Engineer: The target is a bacterial AIM24 family protein: MASRSLGRTDGEVNYGMDQPLSPPRLLPTTETSGQAPGVGYAISGELVPILHVRLDGRVPVFFEHHVVLWKNPDLQIGIHPLRGGFKRVVAGMPIVLTETQSPGEIAFSRDGAGHLFALHLNPGMAIQVREHQYLAATGNLDYTFTRQRGIANMLVGGNGFFVDRFAATNSEGVVWLHGYGNVFEKVLAPGKQIDVEPGGWIYRDDTVEMEVQMYGLKTGMLGGTSLVFNRFTGPGRVGIQSMYLHLPTSD

The starting binder is a nanobody: QVQLQESGGGLVQPGGSLRLSCAASGRSFSILSASWFRQAPGKEREFVATALRSVDETFYADSVQGRFTVSRDNAKNTVYLQMNSLKPEDTAVYYCAIKLVTKEGTTPPYWGQGTQVTVSS

Co-folded model of the target and the binder:
Amino acid sequence: MASRSLGRTDGEVNYGMDQPLSPPRLLPTTETSGQAPGVGYAISGELVPILHVRLDGRVPVFFEHHVVLWKNPDLQIGIHPLRGGFKRVVAGMPIVLTETQSPGEIAFSRDGAGHLFALHLNPGMAIQVREHQYLAATGNLDYTFTRQRGIANMLVGGNGFFVDRFAATNSEGVVWLHGYGNVFEKVLAPGKQIDVEPGGWIYRDDTVEMEVQMYGLKTGMLGGTSLVFNRFTGPGRVGIQSMYLHLPTSD
Amino acid sequence: QVQLQESGGGLVQPGGSLRLSCAASGRSFSILSASWFRQAPGKEREFVATALRSVDETFYADSVQGRFTVSRDNAKNTVYLQMNSLKPEDTAVYYCAIKLVTKEGTTPPYWGQGTQVTVSS
Repeated sequence: MASRSLGRTDGEVNYGMDQPLSPPRLLPTTETSGQAPGVGYAISGELVPILHVRLDGRVPVFFEHHVVLWKNPDLQIGIHPLRGGFKRVVAGMPIVLTETQSPGEIAFSRDGAGHLFALHLNPGMAIQVREHQYLAATGNLDYTFTRQRGIANMLVGGNGFFVDRFAATNSEGVVWLHGYGNVFEKVLAPGKQIDVEPGGWIYRDDTVEMEVQMYGLKTGMLGGTSLVFNRFTGPGRVGIQSMYLHLPTSD
Repeated sequence: QVQLQESGGGLVQPGGSLRLSCAASGRSFSILSASWFRQAPGKEREFVATALRSVDETFYADSVQGRFTVSRDNAKNTVYLQMNSLKPEDTAVYYCAIKLVTKEGTTPPYWGQGTQVTVSS
């Protein structure tokens, strides 16, 4: 069962071609807890919450660099080059994989005010996560990354952005994400669309397509986020943050 | 890799009901989305219904909303389309389409061969 089936509160939603677009919906922001095989977790705090994870050792937890807030001293951590990580280079450095290697407790936080939340992935689910929004994930999920390309990259001089992808092909796992400010979710019916500021999306289901949309430009020569949007086409979820990051500086 | 077999079509009078089945065979797999499309003679194939794993939701074309119900049985790798209050306008070949999740991405749709539904007096 998907983690969102019990929380749907929707009334009539129609995003047909001639209907007004309903706004994305605020994700609940209360203290939360949950579990998956080998992992228990709790999220607490306001403004800059903390993710606390307890591990029994059955699966590792993978996490981003510089997000560990505290851990038990005897909890072991490993750092390895990411398999295929030499092809994903940021600022001239290879991407590394950081993971837990023992049972114990570990806590994570992020570098800005916002919302921390869990996405449970059951077999058949896959999501793509905007660069730098991923916090931690259970190691039984399939993790990969891809380069995103488009006109927005030309505007900032880059060759694209990396997207983290998490998929559950065999068993349930959890991905913990951070969103700056408040986090909203839009569920798109097949063929329905929403345009989102490039720094304002967090995650999307694999079924959601994304493309660059430009307004008021003949050649794409203008900077600034108000002239460029990412267009998302359903079916599926799009996660949105209300305090968005401007496009990253060029690689 | 994955083969789909639709069944349950046939001839029915207006106002009647039919239940289409789409059985997936092959390897064990995790279905990301299961959809139904239809194509009437001389027309383009059109969307009918879909069931998404990620949001545990179903979506319907306006023309079938309230009359058709899509469902899935993950244990049997089978998708169903319950069609009630059928109208002559529903006459078409109905196709099942399934997408799977893999470690590297989402597959292109696998299509069934289609099953004929005819609604007439």

Where is the site?

Analyst: It spans target strands carrying G124–A126, D142, T144, R165, V187 and D205, and loops carrying V13–M17, P123, T169, P190, T207 and P235. Numbering is sequential along each chain, with no antibody scheme. Every structure and outcome here is computed, not measured. The starting nanobody is our first baseline, and it has no reliable pose.

Engineer: What does V101→I do in CDR3?

Analyst: It is a poorer predicted binder. Neither version settles on the target, so contacts cannot explain the cost of the extra methyl group. V101 stays.

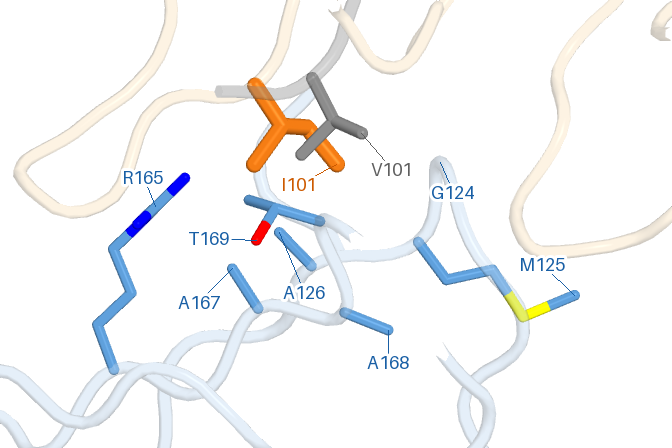
V101→I near target G124, A167 and T169, with the old side chain gray, the new one orange and target residues blue. The close-ups each come from a single predicted structure, whose polar contacts are dashed; the discussion ignores those that don't recur across predictions.

Engineer: And S30→I/G105→K, in CDR1 and CDR3?

Analyst: Predicted affinity rises sharply, and this becomes the baseline. The nanobody now has a defined pose, with I30 against the target's P123 and G124, while K105 only grazes the target's R165. Isoleucine plausibly suits that proline-glycine surface better than a small polar serine, but the substitutions arrive together, so neither can take the credit.

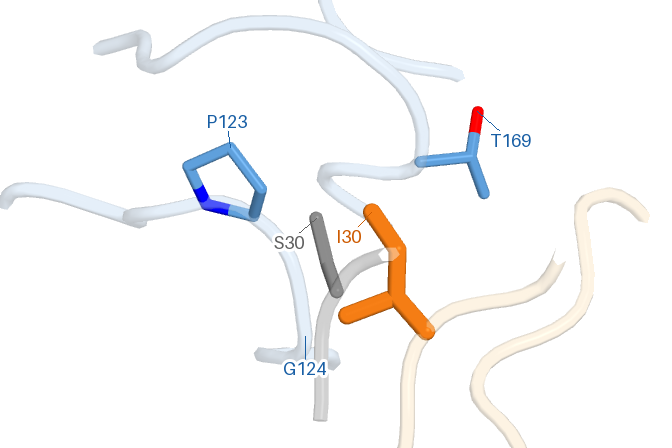
S30→I beside target P123, G124 and T169.

Engineer: What about L52→G in CDR2?

Analyst: It scores far below the baseline. Leucine rests against the target's T207 and P235, and with glycine there is no dependable pose. Removing the side chain probably empties a nonpolar contact and may also loosen the loop.

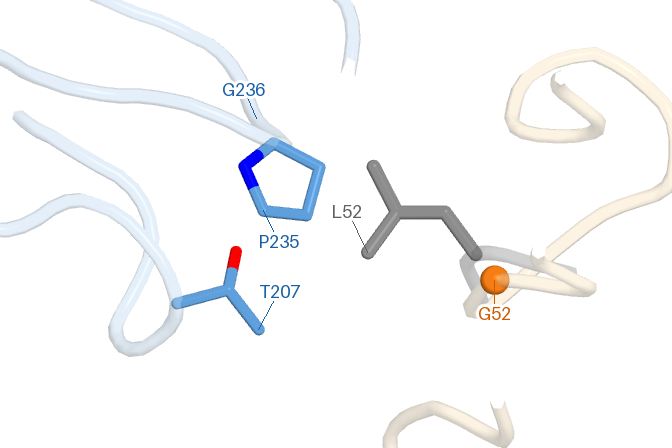
L52→G overlaid on the earlier pose, with target T207, P235 and G236.

Engineer: How does S54→D/K103→R fare, in CDR2 and CDR3?

Analyst: It is predicted to bind much worse, and its placement becomes uncertain. In the baseline, S54 hydrogen-bonds to the target's D205, while K103 lies against target D142 and T169 and makes a backbone hydrogen bond to R165. Aspartate at 54 would put one negative charge beside another, a likely penalty, though this candidate cannot separate the two substitutions.

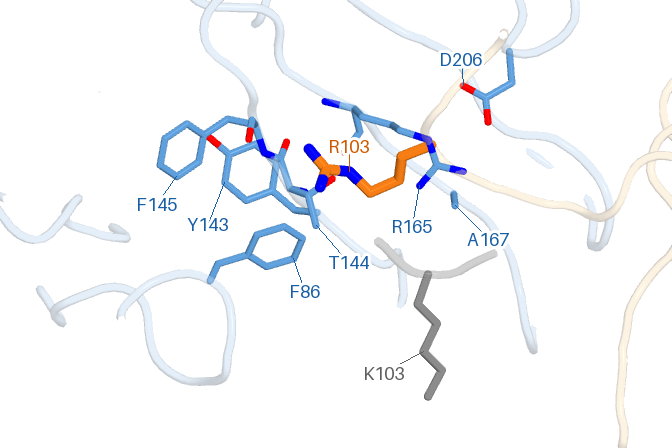
K103→R overlaid on the earlier pose, near target T144, R165 and A167.

Engineer: Suppose we take S54→A/F59→E, both in CDR2.

Analyst: Predicted affinity falls steeply, with no settled pose. Alanine lacks the hydroxyl that bonds to the target's D205. Glutamate puts a charge where the F59 ring covers the target's nonpolar A189 and P190. Either change could be responsible.

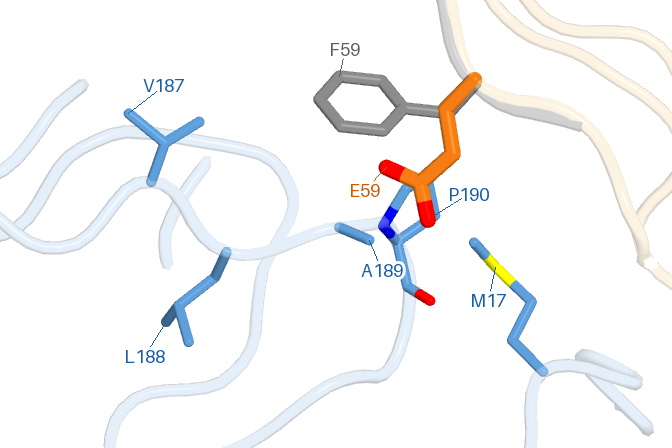
F59→E overlaid on the earlier pose, among target M17, V187, A189 and P190.

Engineer: What comes of K103→N/K105→S in CDR3?

Analyst: That is a much poorer predicted binder. N103 only brushes target D142, T144 and R165, without the lysine's packing, and S105 is as peripheral as K105. The binder's V101 loses target T169, and its T106 loses a hydrogen bond to Q128. E104 shifts its backbone bond from target T144 to R165, and framework E44 reaches target N14. The shorter, neutral side chains seem to let CDR3 slip, but their shares are unclear.

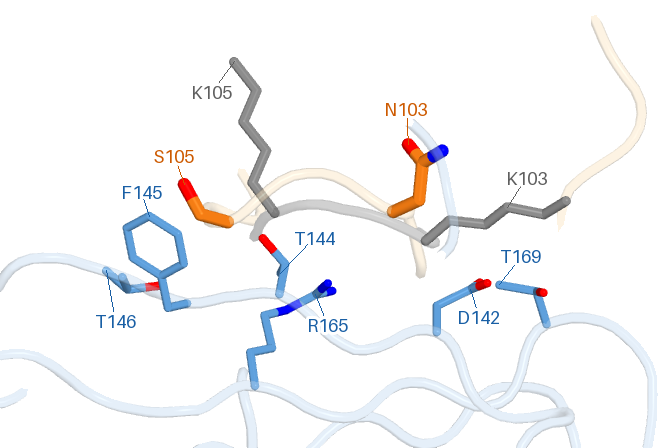
K103→N/K105→S with target D142, T144, R165 and T169.

Engineer: And K99→Y, near the base of CDR3?

Analyst: It scores well below the baseline. Tyrosine meets the target's T207 just as lysine does, but the binder's L52 loses that residue. V101 also leaves target T169, and T106 loses Q128, although E104 and T106 gain hydrogen bonds to target R165. The rigid ring may crowd a spot that a flexible chain can fit.

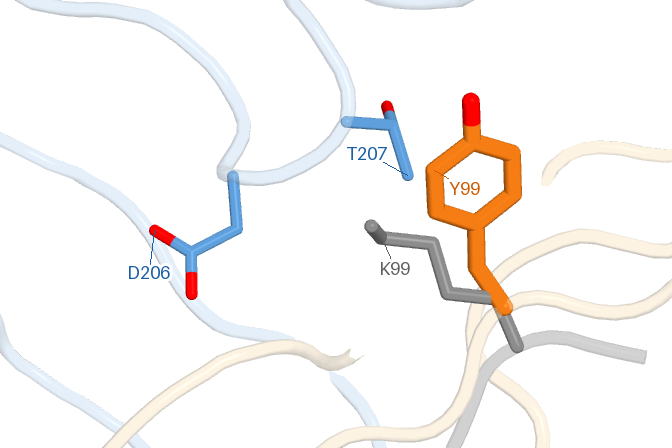
K99→Y beside target D206 and T207.

Engineer: What does K103→R do alone?

Analyst: Predicted affinity falls. Arginine forms a salt bridge with the target's D142, but loses the T169 contact and the R165 backbone bond, and comes close to the target's positive R83. Those costs apparently outweigh the bridge. The drop is smaller than with S54→D/K103→R, suggesting that the aspartate does harm of its own.

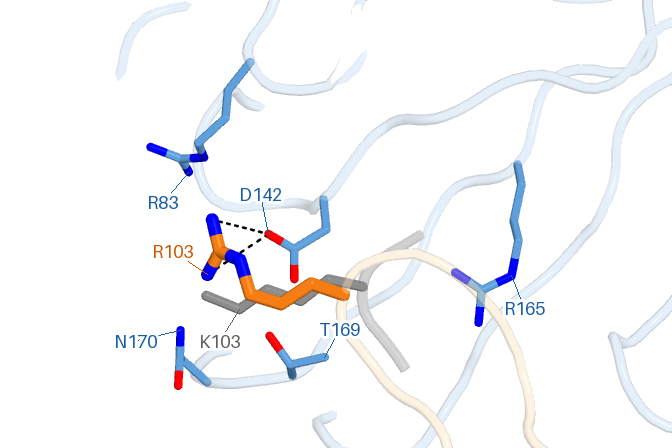
K103→R among target R83, D142, R165 and T169.

Engineer: How about S33→I in CDR1?

Analyst: It is predicted to bind far worse. Serine scarcely reaches the target's T207, whereas isoleucine presses against it and L52 loses its hold there. The binder's V101 and K103 both leave target T169, and new contacts with target A126, R165 and D206 do not compensate. As at 99, added bulk near T207 seems to displace a useful neighbour.

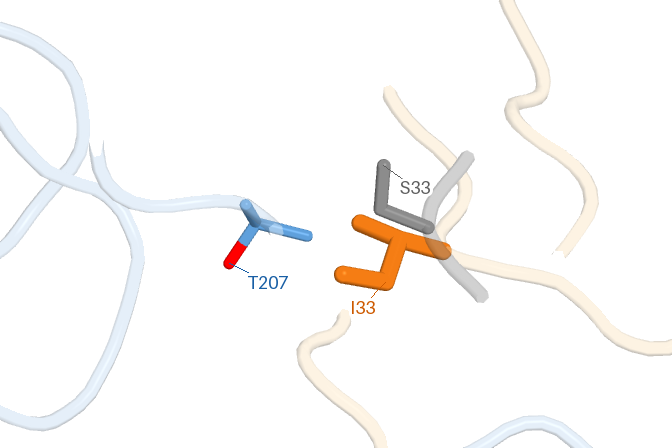
S33→I next to target T207.

Engineer: And R53→S in CDR2?

Analyst: This is a better predicted binder and becomes the baseline. Arginine hydrogen-bonds to the backbone of target P123 and lies across G124 and M125, while serine keeps only the G124 contact. Lost contacts don't explain a gain. Perhaps a small side chain sits more easily here than a long, charged one.

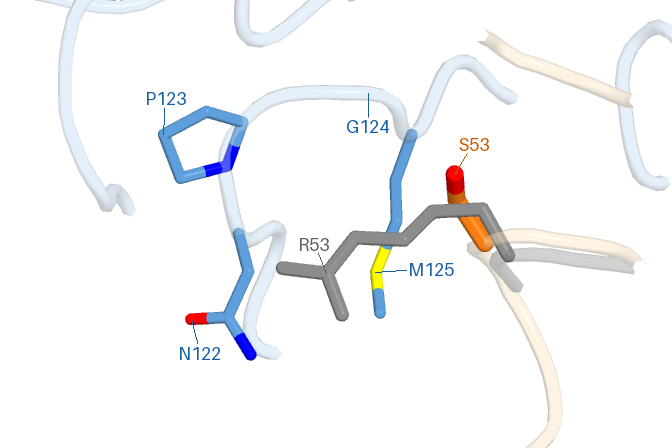
R53→S alongside target P123, G124 and M125.

Engineer: What happens with L32→N in CDR1?

Analyst: Predicted affinity rises, so it is carried forward too. Leucine leans on the target's T207, whereas asparagine hydrogen-bonds to the backbone of target G124, and the binder's K99 gains contact with T207. Glycine leaves its backbone accessible, which probably suits a short amide.

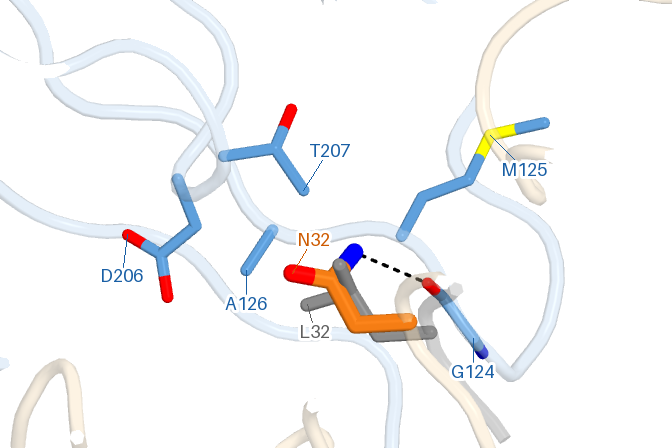
L32→N with target G124, M125, D206 and T207.

Engineer: What about T50→V in CDR2?

Analyst: It scores below the baseline. Threonine sits against the target's P190, but valine, despite its similar shape, hardly meets it. The binder's V55, K99 and K103 lose target V187, T207 and T169 respectively, while K105 and T106 gain hydrogen bonds to target R165. The hydroxyl may help position CDR2, though the contacts don't show how.

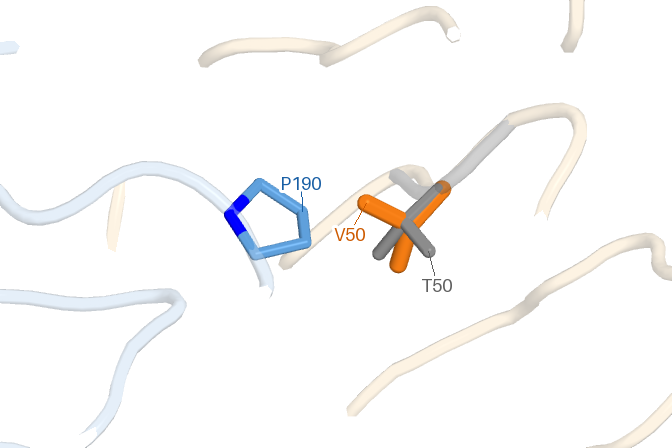
T50→V beside target P190, with the earlier binder overlaid on the new pose.

Engineer: And K103→N by itself?

Analyst: It is predicted to bind worse. Asparagine keeps the target's D142 but not T169. The binder's E104 loses its backbone bond to target T144, although I30 gains contact with G124. Lysine's reach and its charge near D142 both plausibly matter.

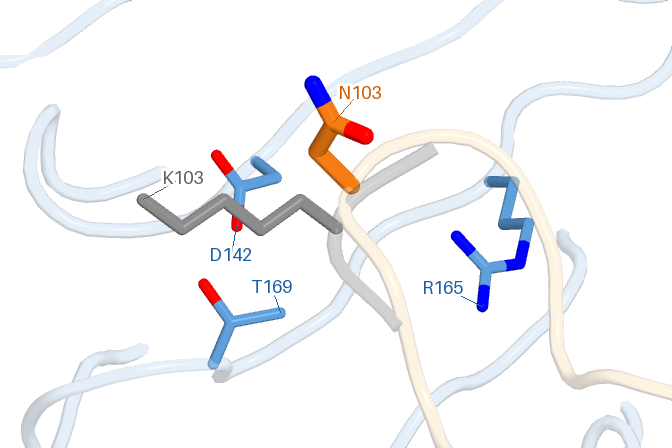
K103→N near target D142, R165 and T169.

Engineer: How does V101→L/P109→Y do in CDR3?

Analyst: Predicted affinity is essentially unchanged, so the baseline stands. Leucine adds target M125 and A167 to valine's G124 and T169, and neither residue at 109 makes a lasting contact. The binder's F59 and T106 gain contacts, but V55, K99 and E104 lose theirs with target V187, T207 and T144. The gains and losses may simply cancel.

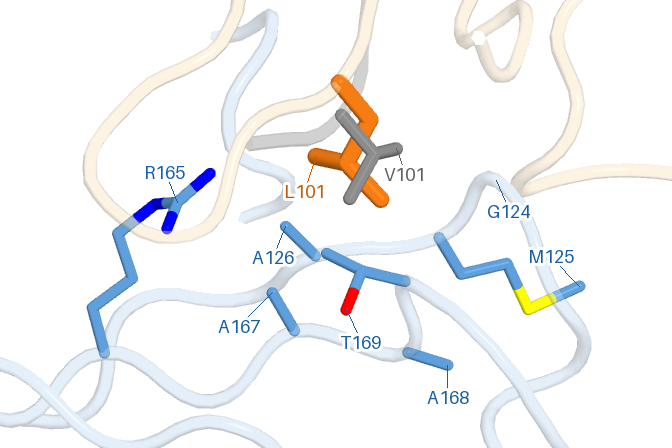
V101→L among target G124, M125, A167 and T169.

Engineer: Which design comes out best overall?

Analyst: The one carrying S30→I/L32→N/R53→S/G105→K, a far better predicted binder than the start, with a confidently modelled interface: QVQLQESGGGLVQPGGSLRLSCAASGRSFIINSASWFRQAPGKEREFVATALSSVDETFYADSVQGRFTVSRDNAKNTVYLQMNSLKPEDTAVYYCAIKLVTKEKTTPPYWGQGTQVTVSS

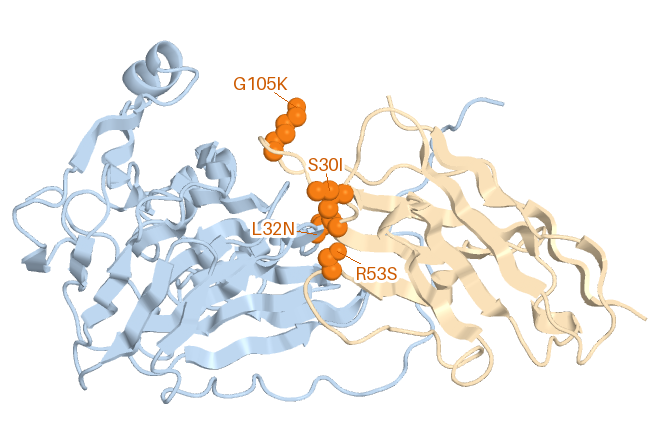
The final complex, with the target pale blue, the binder pale orange and side chains that differ from the start as orange spheres.

Engineer: So what does this target want from a binder?

Analyst: Around the target's P123 and G124, the predictions favor nonpolar I30, which is only seen paired with K105, and small polar N32 and S53, both bonding to the G124 backbone. In CDR2 they favor leucine at 52 against target T207 and P235, and threonine at 50 against P190. They also support keeping the S54 hydroxyl for target D205 and the F59 ring over A189 and P190, though those two are only changed in pairs.

In CDR3, lysine at 103 is preferred to arginine or asparagine for spanning target D142 and T169. V101 supplies nonpolar packing, T102 and E104 make backbone bonds to target R165 and T144, and T106 bonds to Q128 and D206. Framework F37, R45, F47 and D62 hold the target's V13–M17 loop in the model, but are never varied.

The predictions argue against stripping the side chain from 52, adding bulk at 33 or 99 near target T207, and probably placing an acid beside target D205. An extra contact or salt bridge offers little when existing contacts are lost to make it.